Client: The target is an Immunity protein 35 domain-containing protein from Amycolatopsis: MRDEKEFRRACYEAARRTRGRVTEFQYSDFDECVIGYRDRTIAIMCNRDAVLAITEPRSIDFSEGWVDGSPLTYLDEPELVAVLAEQPGFRVLTRAELLGPPDAEAWGISPYDLKCWRPATLGDALFNFWD

The starting design is a 68-residue minibinder: SLDFEEGDTFYIVLPDGEVLEVTKEEFEEAYEEAKEAAKENRKNEEKPPGLRLIIVKPDGVKEIFRFR

The two are predicted to dock like this:
Amino acid sequence: MRDEKEFRRACYEAARRTRGRVTEFQYSDFDECVIGYRDRTIAIMCNRDAVLAITEPRSIDFSEGWVDGSPLTYLDEPELVAVLAEQPGFRVLTRAELLGPPDAEAWGISPYDLKCWRPATLGDALFNFWD
Amino acid sequence: SLDFEEGDTFYIVLPDGEVLEVTKEEFEEAYEEAKEAAKENRKNEEKPPGLRLIIVKPDGVKEIFRFR
Repeated sequence: MRDEKEFRRACYEAARRTRGRVTEFQYSDFDECVIGYRDRTIAIMCNRDAVLAITEPRSIDFSEGWVDGSPLTYLDEPELVAVLAEQPGFRVLTRAELLGPPDAEAWGISPYDLKCWRPATLGDALFNFWD
Repeated sequence: SLDFEEGDTFYIVLPDGEVLEVTKEEFEEAYEEAKEAAKENRKNEEKPPGLRLIIVKPDGVKEIFRFR
């Protein structure tokens, strides 16, 4: 189970080491941290089991409305992955792993969820918005 | 959990998108009410109301809380 304080600490450390600036956190079924870089913005997503994924941001400025329910776009950020992999209590996955098959045995994904929702990728299984 | 700092500002975003600036005390009350309502919604299998709670930190970082 994830801890919001530990997630914030890990994200600030990762931003510092990659010379980014944290701009936003969102806390819901999943936690999201948005990090700004010189010419782009990326997000770190954290699921209930403290699995981390690097994605395009889903949060927006509240003056521009709200983007919700869209599939995640996973990013290939090797430097950020390496920093996040050092953070205790978290398990970061690469874009290649997230786009790979939903290995239920390796990840403890319930047979019911697999049968009911049939996720196409591991990322869909771990960061699901099924309703 | 909430970690308040001097200089924080507080907002409630209503389901229709209206943004209300509120006091710290009003924010705390809304936060606890939303947290409790989310527990009841899950027990009754009801959808959350779409309310969002926002703290803007002194350095500009936003913390957005959405209860489900």

Where do they meet?

Consultant: Mainly along the target's strand from R21 to Y27, which pairs with the binder's fourth strand through backbone hydrogen bonds from binder K62, I64 and R66. At the edges, binder D3 forms salt bridges with K5 and R8 on a target helix, and binder R68 forms one with target D29. Target loop residues F62 and W66 lie nearby. All structures and outcomes here are computed predictions, not measurements.

Client: Each variant is compared with the incumbent, the best design so far, and substitutions are always in the binder. Which way does I54->L shift affinity?

Consultant: Downward; predicted affinity drops sharply. I54, in the third strand, has no stable contact with the target, yet the variant cannot be placed with confidence. Contacts don't explain this, though leucine may support the binder's own sheet less well.

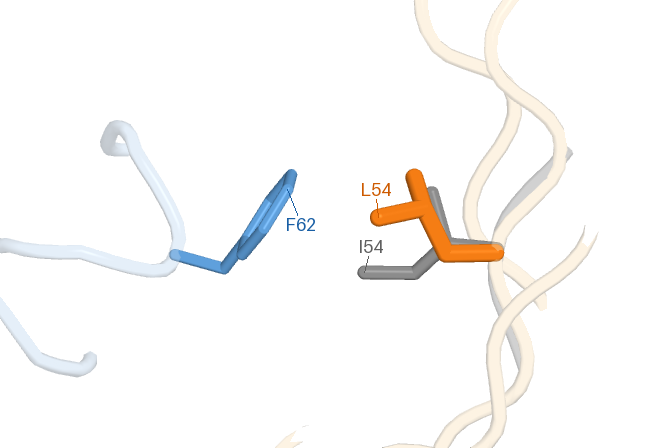
I54->L overlaid on the earlier pose near target F62, with the old side chain gray, the new one orange and target residues blue. Dashes in these pictures mark polar contacts in a single prediction; the text follows the consensus of the predictions, so the two can differ.

Client: Does V61->L favour or disfavour binding?

Consultant: It does neither, in the prediction. V61, in the pairing strand, rests against target V22, T23 and F25. Leucine keeps these and reaches E24, while binder R68 gains a salt bridge to target D68. A slightly larger aliphatic group seems to fit without adding much.

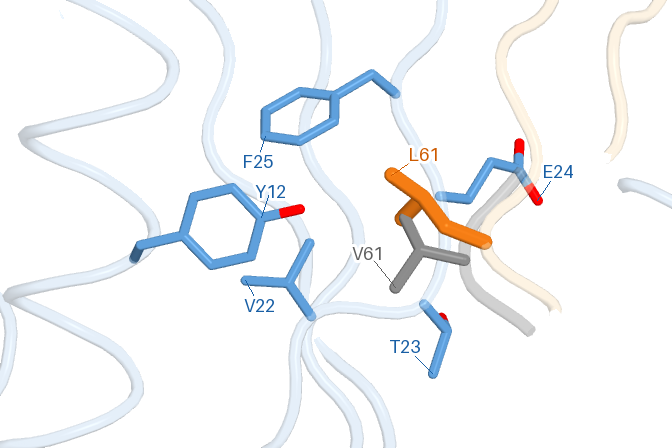
V61->L with target Y12 and V22 to F25.

Client: Is E63->D harmful or helpful?

Consultant: Very harmful, the prediction suggests. E63, also in the pairing strand, lies against target F25 and Y27, and with aspartate no reliable pose emerges. The charge is unchanged, so the shorter reach or aspartate's poorer fit to strands may be responsible.

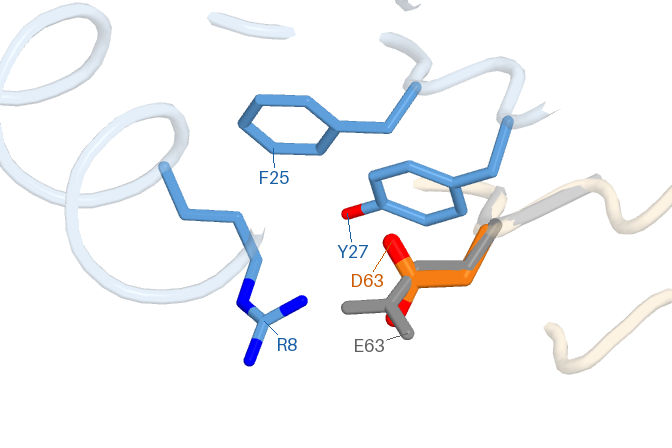
E63->D overlaid on the earlier pose, with target R8, F25 and Y27.

Client: Would the binder bind better or worse after V61->H?

Consultant: Far worse, as modelled. Valine's packing on target V22, T23 and F25 gives way to an uncertain pose. Since leucine is tolerated, histidine's rigid, polar ring may be a poor match for this largely nonpolar patch.

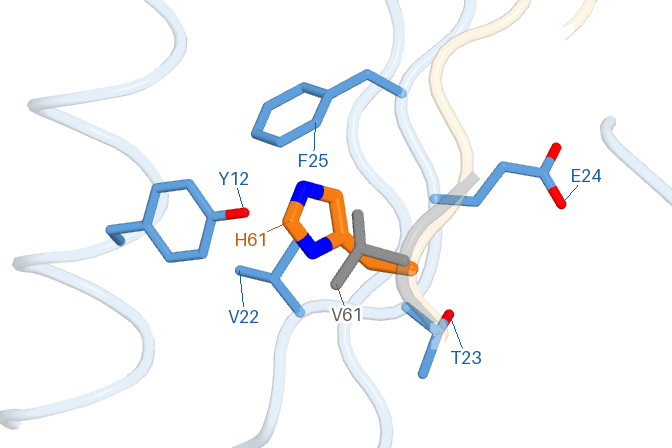
V61->H overlaid on the earlier pose, with target Y12 and V22 to F25.

Client: Does R66->V make it bind better?

Consultant: Yes, predicted binding goes up. Arginine makes backbone hydrogen bonds to target Y27 and S28. Valine keeps the Y27 bond and now packs against target Q26, S28 and F62. A compact, strand-favouring hydrophobic residue plausibly fills this spot better than a long charged one. This variant becomes the incumbent.

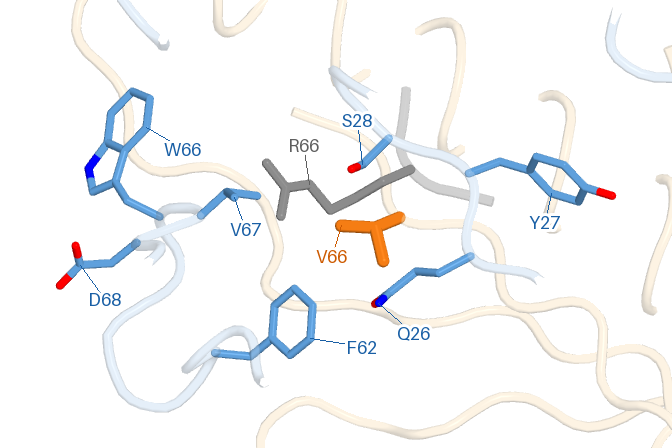
R66->V with target Q26, Y27, S28, F62 and W66.

Client: Predict the direction in which E46->V moves affinity.

Consultant: Neither direction; affinity is likely unchanged. Position 46 is in a binder loop, and neither glutamate nor valine holds a contact with the target, so the new hydrophobic group has no partner there.

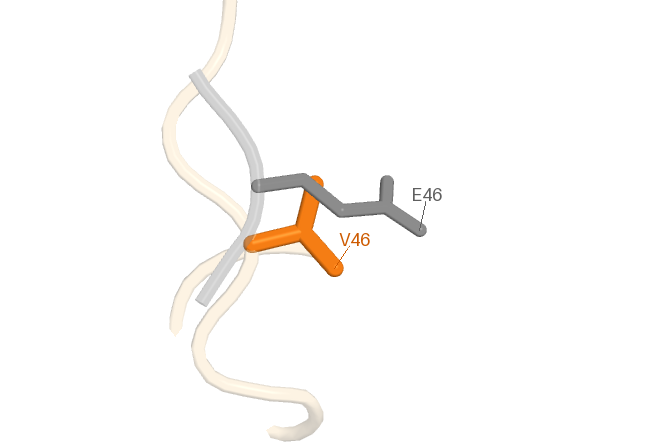
E46->V, with no target residue near enough to draw.

Client: Comment on whether E46->M favours binding.

Consultant: It has no clear predicted effect. Methionine is longer than valine but, like the glutamate it replaces, finds no lasting contact. Elsewhere, a salt bridge from binder R68 to target D68 appears, without evident benefit.

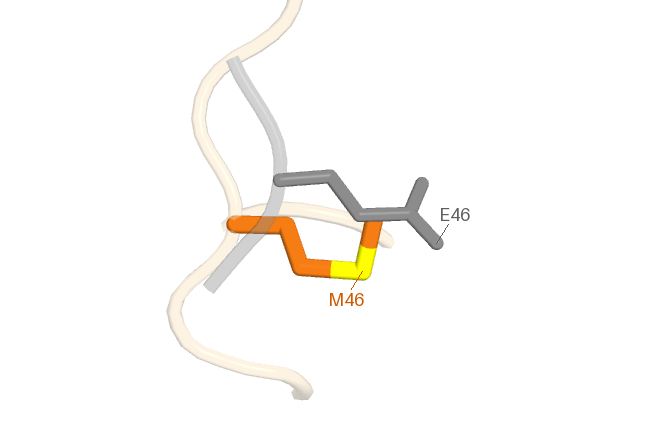
E46->M, with no target residue within drawing range.

Client: Is K62->E helpful or harmful?

Consultant: Harmful, according to the prediction. Binder K62 pairs its backbone with target T23 and F25, whereas glutamate only grazes V22 and T23, and the pose shifts. The binder loses the D3 salt bridge to target R8, R52's packing on target F62 and V61's on target V22. New contacts from binder L2 to target R8 and binder Y31 to target E4 don't compensate. Repulsion from target E24, on the partner strand, is a possible cause.

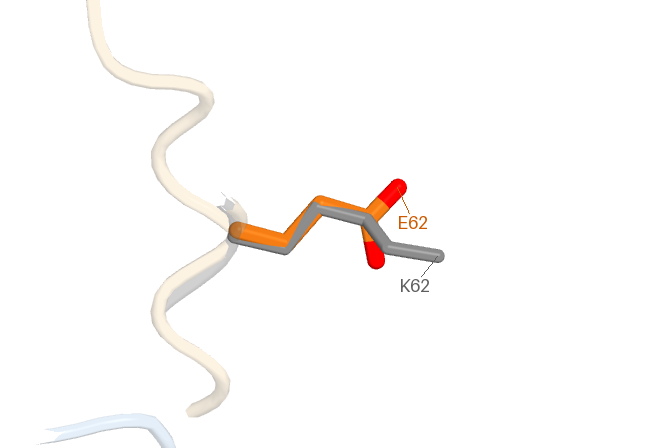
K62->E with the old binder overlaid on the new pose and no target residue near enough to draw.

Client: Better or worse after F65->Y?

Consultant: Neither; predicted binding is similar. Both rings lie against target Y27 from the pairing strand, so the hydroxyl seems to add little. Binder R68 trades its packing on target D29 for a salt bridge to target D68.

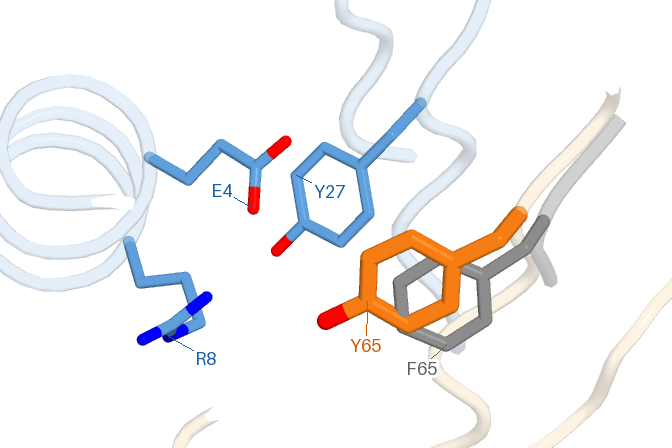
F65->Y with target E4, R8 and Y27.

Client: Does E63->R + V66->R improve binding?

Consultant: No, it is predicted to bind much worse, in a different pose. In the incumbent, E63 forms a salt bridge with target R8 and packs on F25 and Y27; arginine bridges to target E4 instead and keeps only Y27. Binder R66 gives up valine's packing and backbone pairing for a salt bridge to target D29 and a hydrogen bond to the target's N128 backbone. The reversed charge near R8 and the lost valine could both contribute.

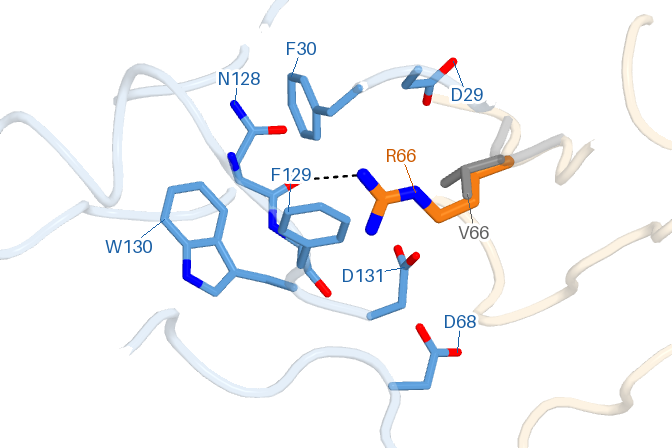
V66->R with the old binder overlaid on the new pose, near target D29, D68, N128 and F129.

Client: Which way does K47->R shift affinity?

Consultant: Neither way; computed affinity holds steady. In this binder loop, lysine and arginine both lean on target W66, as suits two long, positive side chains beside an aromatic ring.

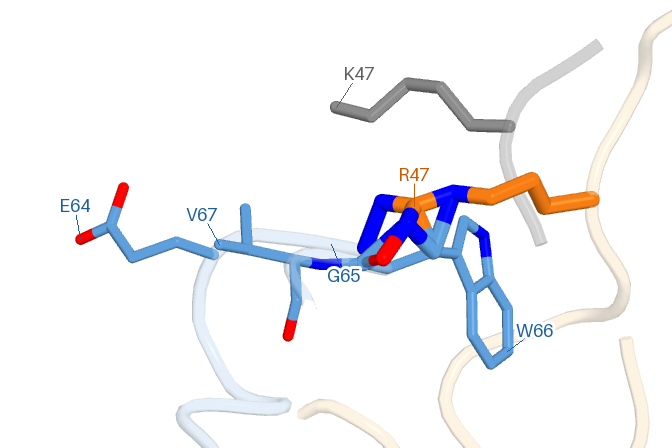
K47->R with target E64, G65, W66 and V67.

Client: Does K47->P + V61->E favour or disfavour binding?

Consultant: It strongly disfavours predicted binding. Binder K47 touches target W66 and binder V61 touches target V22 and F25, but the variant has no dependable pose. Proline restricts the loop and glutamate brings charge to a nonpolar patch; either or both could be responsible.

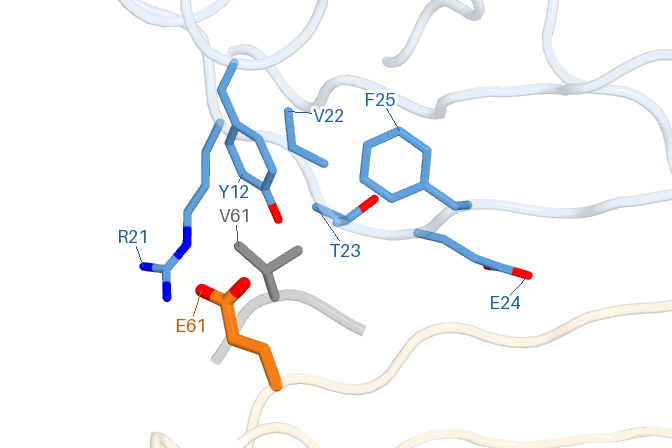
V61->E with target Y12 and R21 to F25.

Client: Is K47->M harmful or helpful?

Consultant: Neither, the prediction suggests. Methionine loses lysine's contact with target W66 and makes no stable replacement, so that contact seems dispensable.

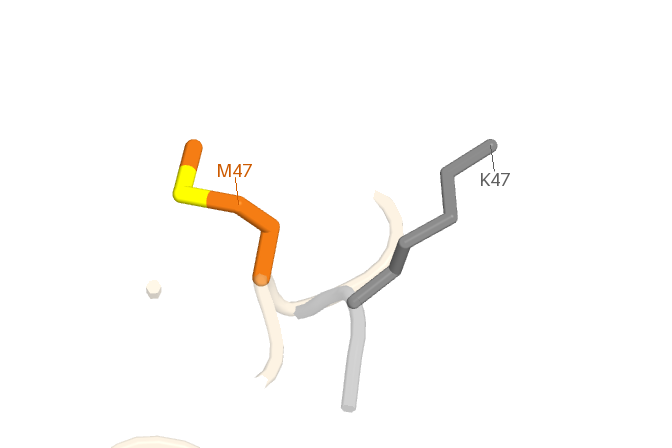
K47->M with the old binder overlaid on the new pose and no target residue close enough to show.

Client: Would it bind better or worse after R68->E?

Consultant: Neither; the modelled binding is much the same. The binder's terminal arginine packs on target D29 and forms a salt bridge with it, while glutamate puts a like charge beside it. The contacts would suggest a penalty, but a flexible, water-exposed chain end may soften it.

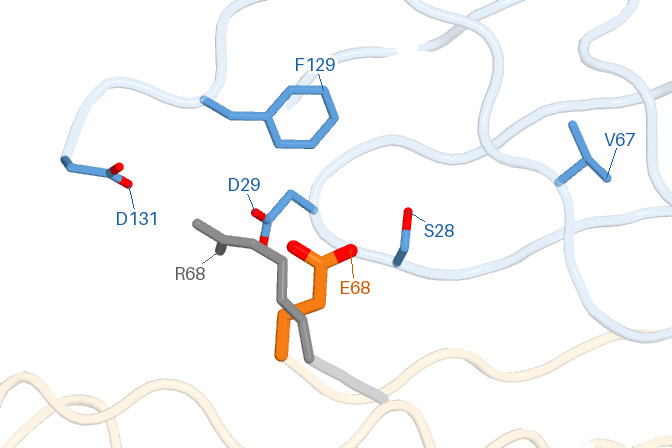
R68->E with target S28, D29, V67, F129 and D131.

Client: Does F65->A + V66->A make it bind better?

Consultant: No, predicted binding falls steeply. Binder A65 hardly reaches target Y27, where phenylalanine packs well. Binder A66 keeps the backbone bond to Y27 and contact with target F62, but loses Q26 and S28. Binder L2 picks up Y27 without rescuing the variant. Backbone pairing apparently needs side-chain support, though the two losses can't be separated.

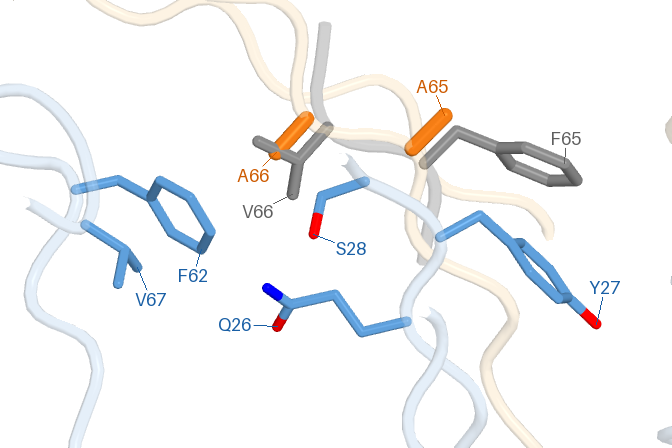
F65->A + V66->A with target Q26, Y27, S28, F62 and V67.

Client: Predict how D3->E shifts affinity.

Consultant: In neither direction; it likely stays level. Near the binder's N-terminus, either acid reaches target K5 and R8, so length seems unimportant. Elsewhere, binder R42 gains a salt bridge to target D29 but also approaches the like-charged target R48.

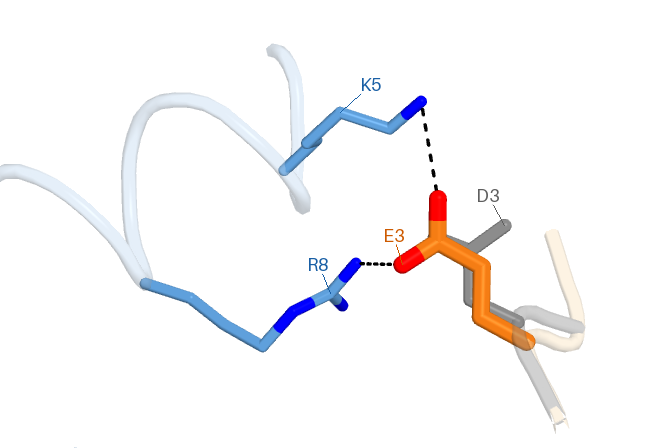
D3->E with target K5 and R8.

Client: Comment on whether R52->P + K62->R favours or disfavours binding.

Consultant: It favours binding, as predicted. In its loop, binder P52 packs on target F62, as R52 does. Binder R62 keeps lysine's backbone bonds to target T23 and F25, and adds packing and a salt bridge with E24. Binder V66 gains a backbone hydrogen bond to target S28 and contact with target W66 but loses Q26, and binder R68 stops packing on target D29. The E24 bridge fits the earlier setback with glutamate at binder position 62, and proline may steady the loop, but neither can be credited alone. This variant is the new incumbent.

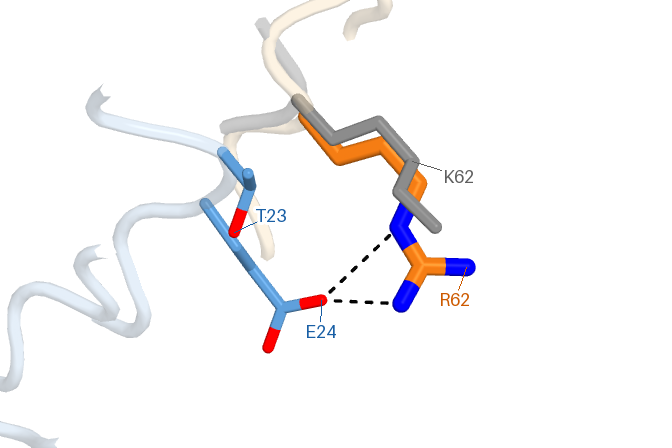
K62->R with target T23 and E24.

Client: Is V61->F helpful or harmful?

Consultant: Very harmful, in the prediction. Phenylalanine keeps valine's contacts with target V22, T23 and F25 and adds E24. However, binder S1 loses its hydrogen bond to target E4, binder E63 its packing on target Y27, and binder V66 its hydrogen bond to target S28. Leucine touches the same residues harmlessly, so the bulky ring may unsettle the rest of the interface.

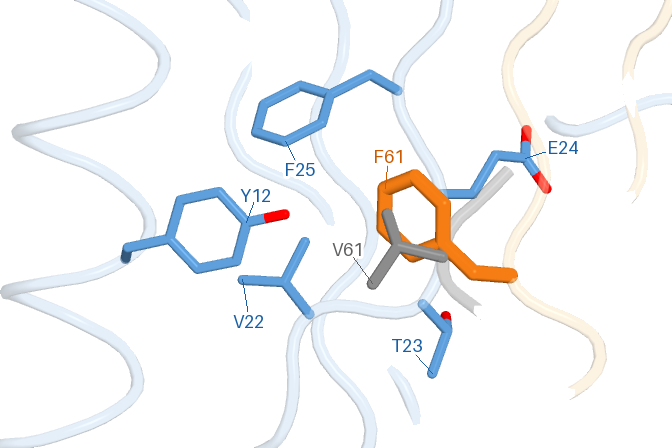
V61->F with target Y12 and V22 to F25.

Client: Which design comes out best overall?

Consultant: The one carrying R52->P + K62->R + R66->V, which has a confidently modelled interface and is predicted to bind far better than the start: SLDFEEGDTFYIVLPDGEVLEVTKEEFEEAYEEAKEAAKENRKNEEKPPGLPLIIVKPDGVREIFVFR

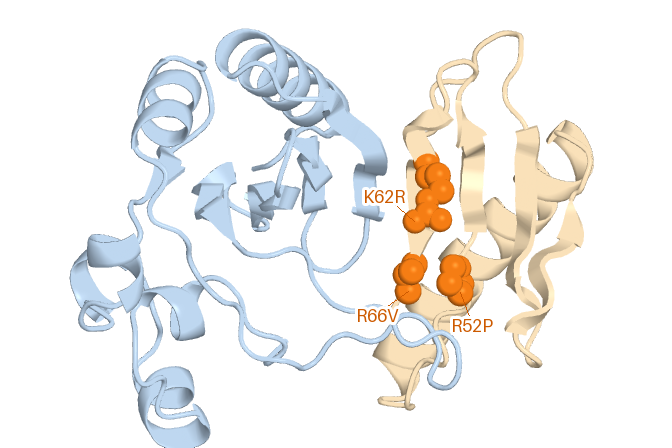
The final complex, with the target pale blue, the binder pale orange and side chains that differ from the start as orange spheres.

Client: So what does this target want from a binder?

Consultant: The predictions favor a strand paired with target T23, F25 and Y27 through the backbones of binder positions 62, 64 and 66. Along it, they favor valine or leucine at 61, a positive residue at 62 beside target E24, glutamate at 63, an aromatic ring at 65 against target Y27, and valine at 66. Binder I64 packs on target E24 and Q26, though no alternative is tested. Proline at binder 52, against target F62, succeeds alongside arginine at 62, and either acid at binder 3 suits target R8.

Binder positions 46, 47 and 68 tolerate the single substitutions tried. The predictions argue against rings at binder 61, glutamate at 62, aspartate at 63 and leucine at 54. They also disfavour three pairs: proline at 47 with glutamate at 61, arginines at 63 and 66, and alanines at 65 and 66.